Researcher: This site on a glutaredoxin-like protein from Plasmodiidae mixes greasy side chains with acidic ones and exposed backbone. How does a nanobody cover the first without leaving the polar groups unpaired?

The target is: MDFIKVEDQRKYIEGNKGYQLFYLNSSTSKEYGSHIDVLNMMLEDYSSVLKIYVINVVDDNNKYEFQFYAKSQLIKSFVNTNIGSITSFLRKYMQTLSYEQDTEEKNKEKEREKQIIERIQNLLKNNKIILFMKGTKTFPQCKFSNAVIFMLNSMKIKYETYNILEDQDIRAHLKIYSNWPTYPQLYINTELIGGHDIIKSMYDNNELALIIPDDCFEE

The starting nanobody is: EVQLVESGGGLVQAGGSLRLSCAASGFDFRILIRYWYRQAPGKEREWVAAIASTGRTKYADSVKGRFTISRDNSKNTVYLQMNSLKPEDTAVYYCNVLHISREQSLERYWGQGTQVTVSS

Here is the predicted structure of the unmutated complex.
């Protein structure tokens, strides 16, 4: 709790990004002692978010004021107001703030997940055949990814690859999106065909070529 | 387990048409390819047509231009439209599916068949 001069109050308000309560009273006022005690208790409850300032004024009219600022803007002023009303206002204001912060963080995470899902959907829609794999077509980094590349290359088809080792958002979320826990994953016309074992079984039985769209064959 | 029920067979005169249906039920993930096969008396079962989950179709040379395979995914049903039927098309027609289970197992299922008889 900071004891400051009235002429310095503006300096403490300007550029402040937090929450501030200013108490203006004479130190000889009857209520001063009891108000300071309550302000100290408020500080114990809100010290991480609220700064409290005491301004000694020479007004002998037994007049006192509480001023609440948020981000350098005066939100509310209380003149000769029972301190219980100030504590009730702060409690309600701080509860609303907590709720808005929690809701904002939830909304940010939900929006981030939505953006990742949209990226997955766009990758699937923009590429008739796409293999999500560990490594690249030239440099596979997993024996299963390499085996699928070999099979697809032998079929002389046009296909795209996506290296999930370079995109942890896709790597994590595509497993959930497809309900398929492993890589590689082959997609054709936005539909999951399967991983290595499914692709190999279809390849060995000459059934993999049946599911390739006609315009995806080279030459 | 996947169950396949064929319907639409019957007796038809040469040059006529029939439409076969095969309804699938009990799959737990995805049917990748749907097939029609047929078996004439005294002959081996032969492949007739296929439709992949991607929409690609393929036909045996003996039926190309006369038969059309199609699907209705909302009803989990595959069709075989058979036009310009010939006596040699007389057979029991079977549907077959290649299914992938949620346990990542590749499985194949057969229907019980439907009789098609083409009279001269």

Modeller: All structures and effects here are predictions, and real binding may differ. Numbering is sequential along each chain: residues up to 120 here are the binder's, and those from 179 upward are the target's. Each mutant is compared with the template, the best design so far, and only improvements carry forward.

Researcher: Ala52 in CDR2 rests on the target's Ile211, and Gln104 in CDR3 on Trp180. Is p.Ala52Phe/p.Gln104Met tolerated without loss of affinity?

Modeller: No, predicted affinity falls sharply. No reliable binding arrangement emerges, so contacts cannot explain it, though phenylalanine may be too bulky for alanine's space.

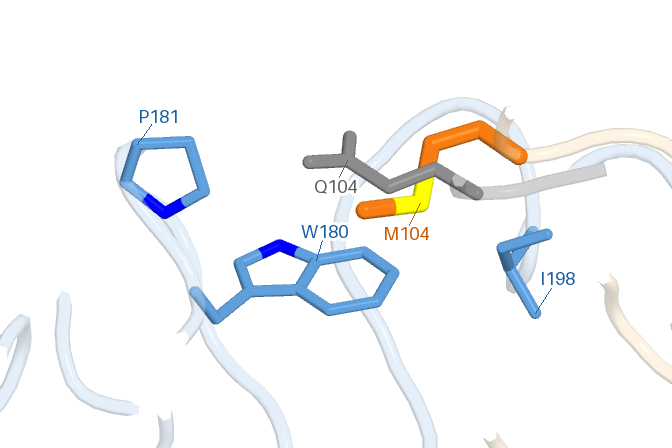
The p.Gln104Met swap is overlaid on the template's pose, old side chain gray and new orange, with target Trp180, Pro181 and Ile198 in blue. These views use one predicted model apiece and draw its polar contacts as dashes; some don't hold up in repeat predictions, and the text doesn't count them.

Researcher: Ala52 meets Ile211, and Leu106 in CDR3 meets Ile198. Choose one label for p.Ala52Ser/p.Leu106Phe: beneficial, detrimental or neutral.

Modeller: Detrimental, as modelled. Ser52 hydrogen-bonds to Leu210's backbone, while Phe106 leaves Ile198 for Ser201 and Met202. The new bond may not repay the disturbed packing.

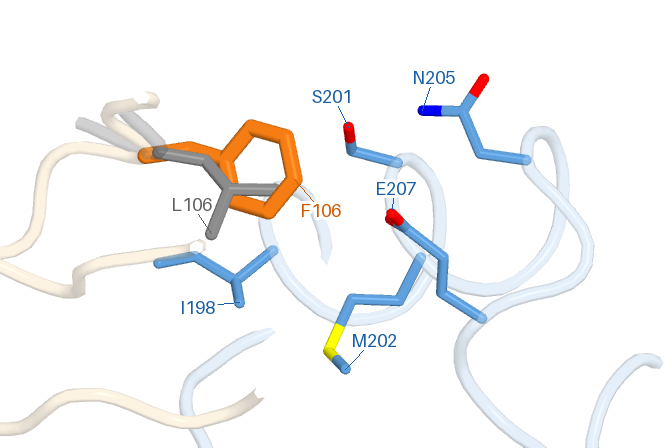
The p.Leu106Phe swap beside target Ile198, Ser201 and Met202.

Researcher: In CDR3, Leu98 lies against Met202 and Arg102 grazes Asn179. How's binding affected by p.Leu98Tyr/p.Arg102His?

Modeller: Very negatively, in the prediction. The nanobody cannot be placed with confidence, so crowding by tyrosine is only a guess.

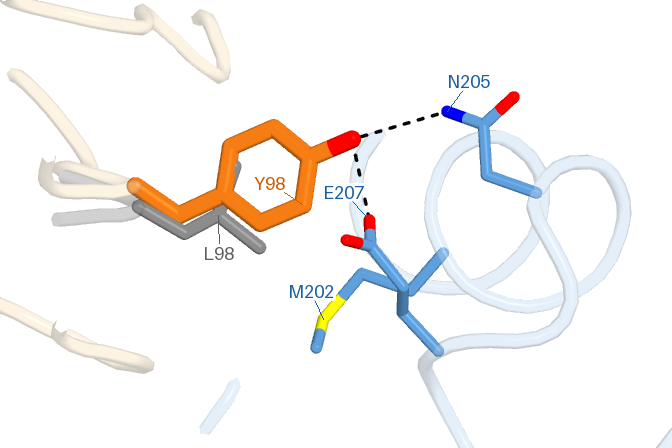
The p.Leu98Tyr swap near target Met202, Asn205 and Glu207.

Researcher: Arg30 in CDR1 hydrogen-bonds to Leu192's backbone. Thr54 in CDR2 bonds to Ile211's backbone and touches Ile188. Does p.Arg30Tyr/p.Thr54Phe push affinity up or down?

Modeller: Down, by prediction. Tyr30 only brushes Glu191, and Phe54 contacts Ile188, Asn189 and Ile211. Both backbone bonds disappear, which probably outweighs the ring's packing.

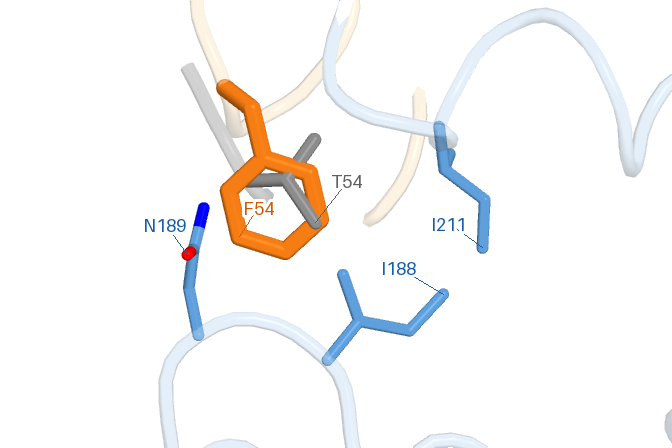
The p.Thr54Phe swap beside target Ile188, Asn189 and Ile211.

Researcher: Lys58 in CDR2 leans on Leu210, and Gln104 on Trp180. Consider p.Lys58Arg/p.Gln104Arg. Does it raise, lower or preserve binding?

Modeller: It raises predicted binding and becomes the template. Arg58 keeps Leu210 and adds a salt bridge to Asp214. Arg104 lies along Trp180 and Pro181, hydrogen-bonding to Asn179's side chain and backbone. Arginine's long stem and hydrogen-donating tip could help at either position.

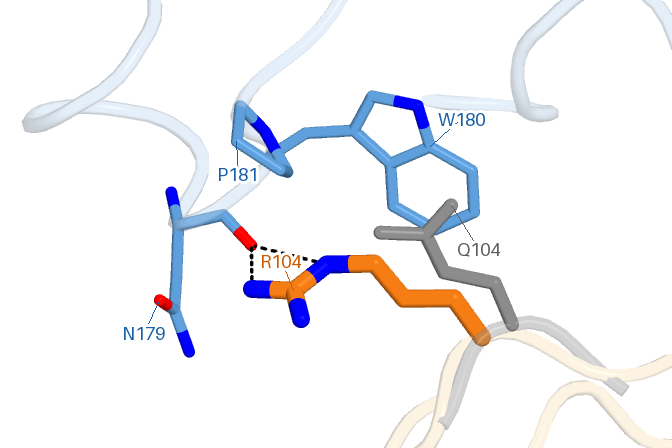
The p.Gln104Arg swap with target Asn179, Trp180 and Pro181.

Researcher: In CDR3, Ile100 contacts Trp180 and Ile198, while Ser105 skims Ile198. Is p.Ile100Arg/p.Ser105Thr tolerated?

Modeller: Yes, and computed affinity even improves, so both swaps stay. Arg100 retains those contacts and hydrogen-bonds to the backbone of Leu192 and Ile193, while Thr105 remains peripheral. These bonds plausibly explain the gain, although Arg30 loses its bond to Leu192 and Arg58 its salt bridge.

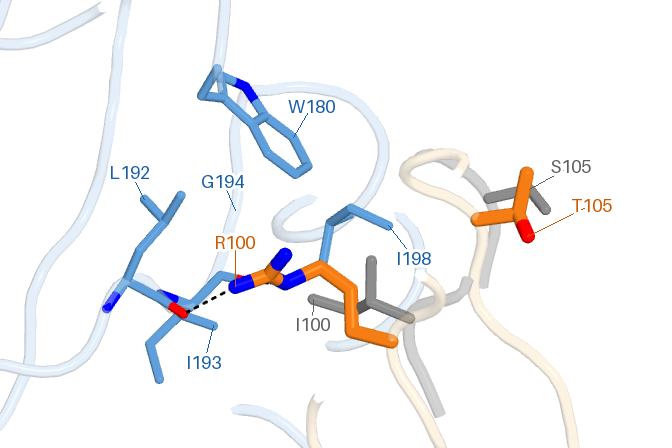
The p.Ile100Arg/p.Ser105Thr swaps with target Trp180, Leu192, Ile193 and Ile198.

Researcher: Ala52 still meets Ile211, and Leu106 meets Ile198. Is p.Ala52Met/p.Leu106Val beneficial, detrimental or neutral?

Modeller: Strongly detrimental to predicted binding. There is no dependable structure to inspect, but extra bulk at 52 is again a suspect.

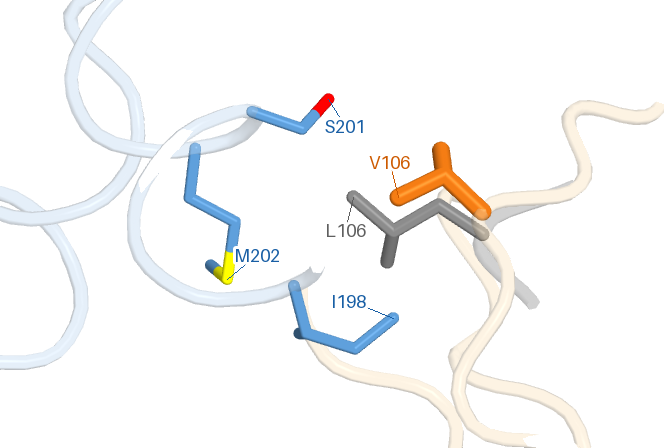
The p.Leu106Val swap overlaid on the template's pose, near target Ile198, Ser201 and Met202.

Researcher: Arg30 now forms a salt bridge with Glu191, and Thr57 in CDR2 has no lasting target contact. How's binding affected by p.Arg30Leu/p.Thr57Ile?

Modeller: Positively, as modelled, giving a new template. Leu30 lightly touches Glu191, Leu192 and Ile193, and Ile57 stays unengaged. Neither explains much directly. The benefit may come from resettled loops, as Leu32 gains Ile193, Thr54 gains Pro213 and Leu98 gains Glu207.

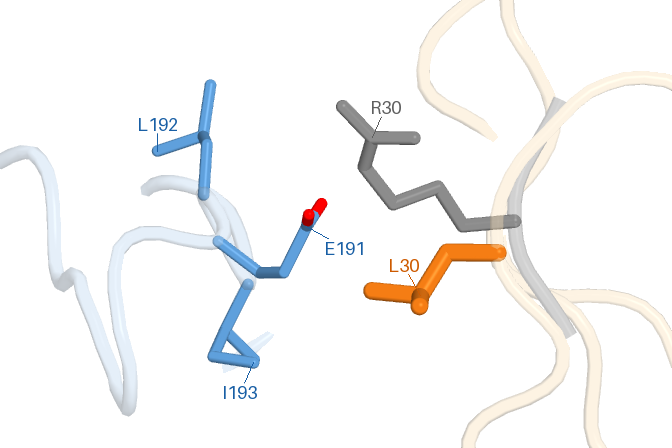
The p.Arg30Leu swap beside target Glu191, Leu192 and Ile193.

Researcher: Arg56 in CDR2 bonds to Ala209's backbone, pairs with Asp214 and touches Leu210 and Phe217. Leu106 contacts Ile198 and Met202. In your opinion, does p.Arg56Val/p.Leu106Val push affinity up or down?

Modeller: Neither direction, it seems from the prediction, so the template stands. Val56 meets Ile211 and Pro213, Val106 meets Ile198 and Ser201, and Thr54 gains a bond to Asn189. These may offset arginine's lost interactions. Tolerance of Val106 here also casts suspicion on Met52 earlier.

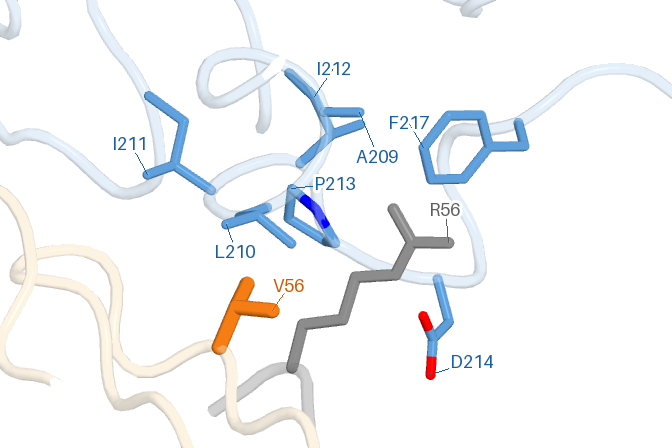
The p.Arg56Val swap among target Ala209, Ile211, Pro213 and Asp214.

Researcher: Leu30 skims the strand around Leu192, and Arg104 engages Asn179, Trp180 and Pro181. Is p.Leu30Ile/p.Arg104Glu tolerated without loss of affinity?

Modeller: No, much predicted affinity is lost. Ile30 just reaches Glu191, and Glu104 keeps only Trp180. Glutamate cannot donate arginine's hydrogen bonds, a likely cost.

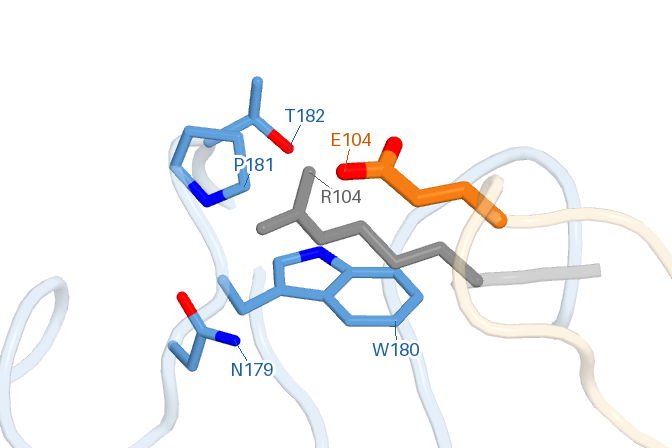
The p.Arg104Glu swap near target Asn179, Trp180 and Pro181.

Researcher: With Ala52 against Ile211 and Arg104 bonded to Asn179, choose a label for p.Ala52Tyr/p.Arg104Met: beneficial, detrimental or neutral.

Modeller: Severely detrimental, as computed. Tyr52 contacts Leu210 and Ile211, but Ile33 and Arg56 lose Leu210, suggesting that the ring displaces its neighbours. Met104 touches Trp180, Gly194 and Ile198 without bonding to Asn179.

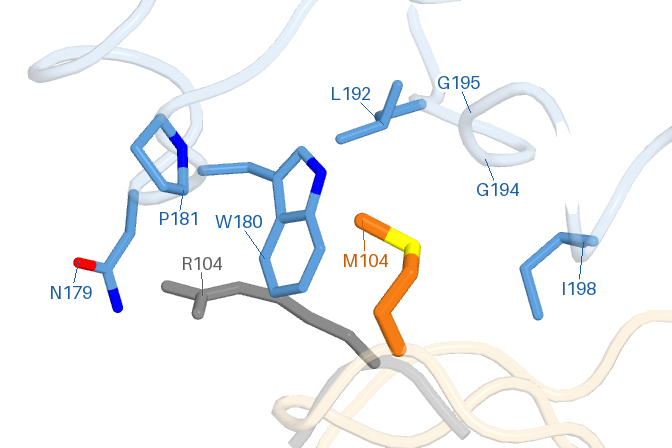
The p.Arg104Met swap with target Asn179, Trp180, Gly194 and Ile198.

Researcher: Leu30 sits loosely by Glu191, and Arg104 holds Asn179. How's binding affected by p.Leu30Glu/p.Arg104Met?

Modeller: Negatively, the model predicts. Glu30 brings a negative charge close to Glu191, and Met104 again trades hydrogen bonds for packing. Repulsion and the missing bonds could both contribute.

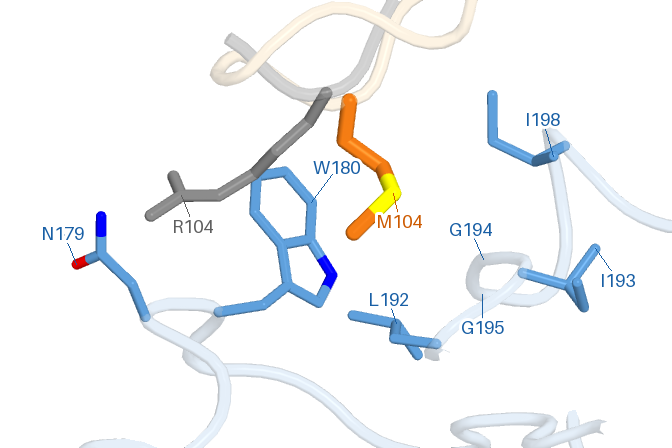
The p.Arg104Met swap with target Asn179, Trp180, Leu192 and Ile198.

Researcher: Leu30 grazes Leu192 and Ile193, whose backbone Arg100 bonds to. Would you expect p.Leu30Phe/p.Arg100Ile to push affinity up or down?

Modeller: Far down, in the prediction. Phe30 rests on Leu192, and Ile100 keeps Trp180 and Ile198 but loses the backbone bonds. That supports their importance, though this mutant cannot separate the swaps.

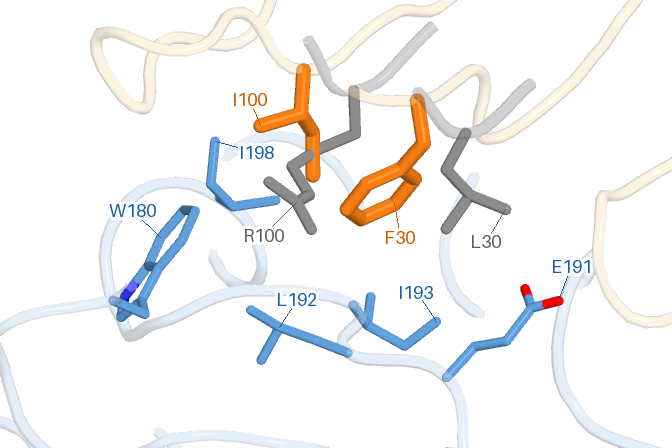
The p.Leu30Phe/p.Arg100Ile swaps near target Trp180, Leu192, Ile193 and Ile198.

Researcher: Thr54 bonds to Ile211's backbone and touches Pro213, while Arg104 bonds to Asn179. Consider p.Thr54Val/p.Arg104Lys. Does it raise, lower or preserve binding?

Modeller: It lowers expected binding. Val54 touches Ile211 but lacks the bonding hydroxyl. Lys104 keeps the bond to Asn179's backbone and loses the one to its side chain. Similar shape or charge is apparently not enough.

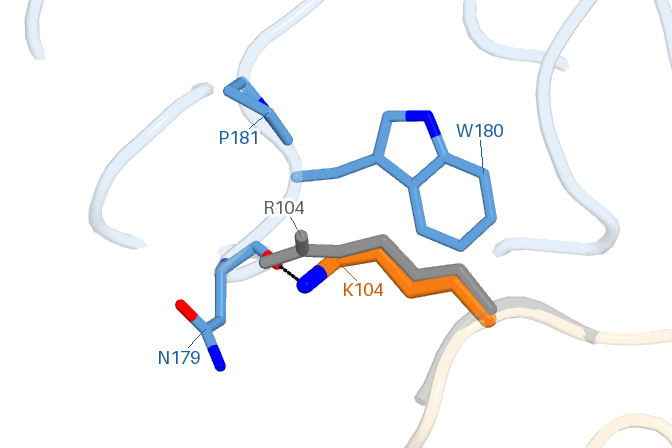
The p.Arg104Lys swap beside target Asn179, Trp180 and Pro181.

Researcher: Arg100 bonds to Leu192 and Ile193, and Leu106 covers Ile198 and Met202. Is p.Arg100Tyr/p.Leu106Asn tolerated?

Modeller: No, modelled affinity drops steeply. The placement is too uncertain to read contacts from. Losing arginine's bonds and putting an amide against greasy residues are both plausible causes.

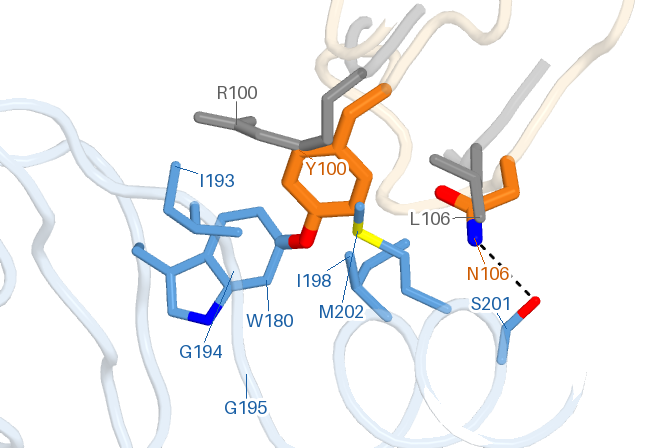
The p.Arg100Tyr/p.Leu106Asn swaps with target Trp180, Ile193, Ile198 and Met202.

Researcher: Ala52 touches Ile211, while its CDR2 neighbour Ser53 makes no consistent contact. Which label fits p.Ala52Gly/p.Ser53Met: beneficial, detrimental or neutral?

Modeller: Beneficial, by prediction, and this mutant becomes the template. Gly52 only brushes Leu210, but Met53 reaches across Glu191, Ile193 and Ile211, and Ala50 gains Leu210. Methionine probably covers unused hydrophobic surface, perhaps with glycine making room.

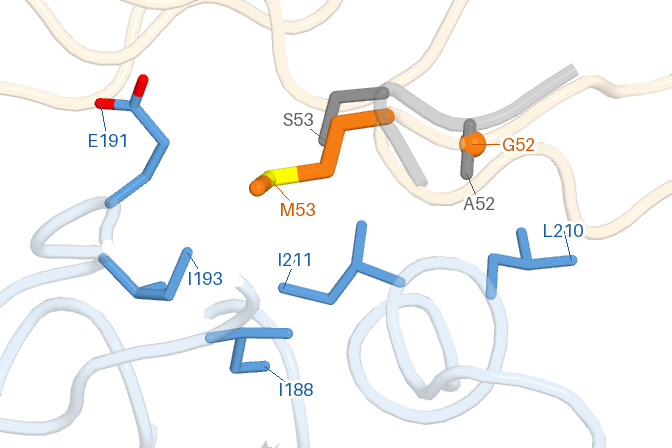
The p.Ala52Gly/p.Ser53Met swaps among target Glu191, Ile193, Leu210 and Ile211.

Researcher: In CDR2, Ala50 now rests on Leu210, which Gly52 skims. How's binding affected by p.Ala50Pro/p.Gly52Trp?

Modeller: Very negatively, as computed. No trustworthy complex results. Proline may distort the backbone, and tryptophan may not fit.

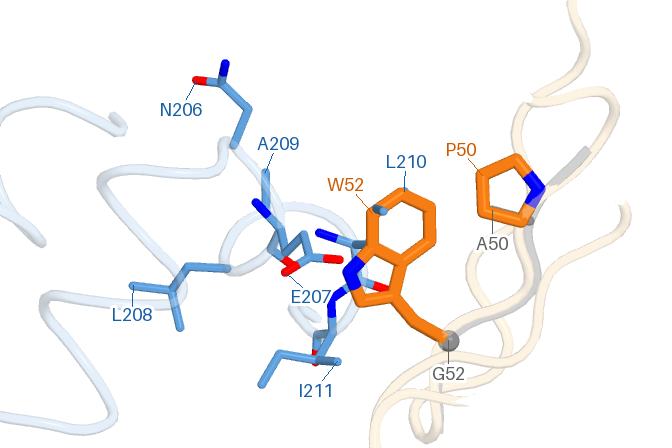
The p.Ala50Pro/p.Gly52Trp swaps overlaid on the template's pose, near target Glu207, Leu210 and Ile211.

Researcher: Which design comes out best overall?

Modeller: The one carrying p.Arg30Leu/p.Ala52Gly/p.Ser53Met/p.Thr57Ile/p.Lys58Arg/p.Ile100Arg/p.Gln104Arg/p.Ser105Thr. Its predicted binding is far better than the starting nanobody's, and its interface is modelled with confidence.

Its sequence is: EVQLVESGGGLVQAGGSLRLSCAASGFDFLILIRYWYRQAPGKEREWVAAIGMTGRIRYADSVKGRFTISRDNSKNTVYLQMNSLKPEDTAVYYCNVLHRSRERTLERYWGQGTQVTVSS

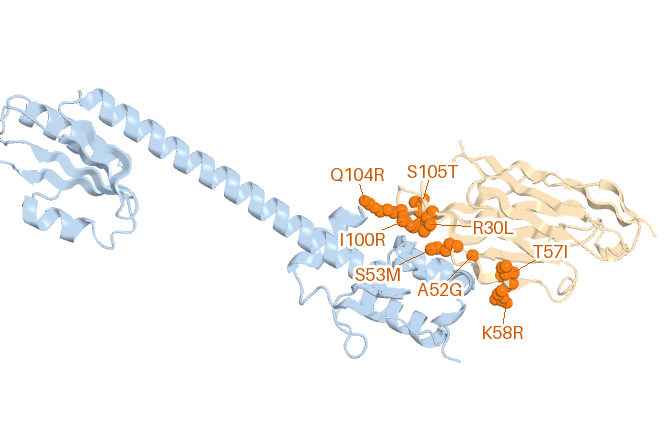
The whole final complex shows the target in pale blue and the binder in pale orange, with changed side chains as orange spheres.

Researcher: What does this target want from a binder?

Modeller: The predictions favor hydrophobic cover with well-placed hydrogen-bond donors, though paired swaps leave individual credit uncertain. Binder Leu32, Ile33, Met53, Leu98 and Leu106 cover the target's Ile193, Ile198, Met202, Leu210 and Ile211. Arginine suits 100, reaching the backbone of Leu192 and Ile193, and 104, bonding to Asn179 beside Trp180. Thr54 offers a hydroxyl to Ile211's backbone, while Tyr35 and Arg108, never varied, pair with Glu207. Arg56's salt bridge to Asp214 appears replaceable by packing.

They also favor a tiny residue at 52, leucine at 30 and an aliphatic side chain at 106. They argue against bulk at 52, acids at 30 or 104, and giving up the hydrogen bonds at 54, 100 or 104 for hydrophobic contact alone.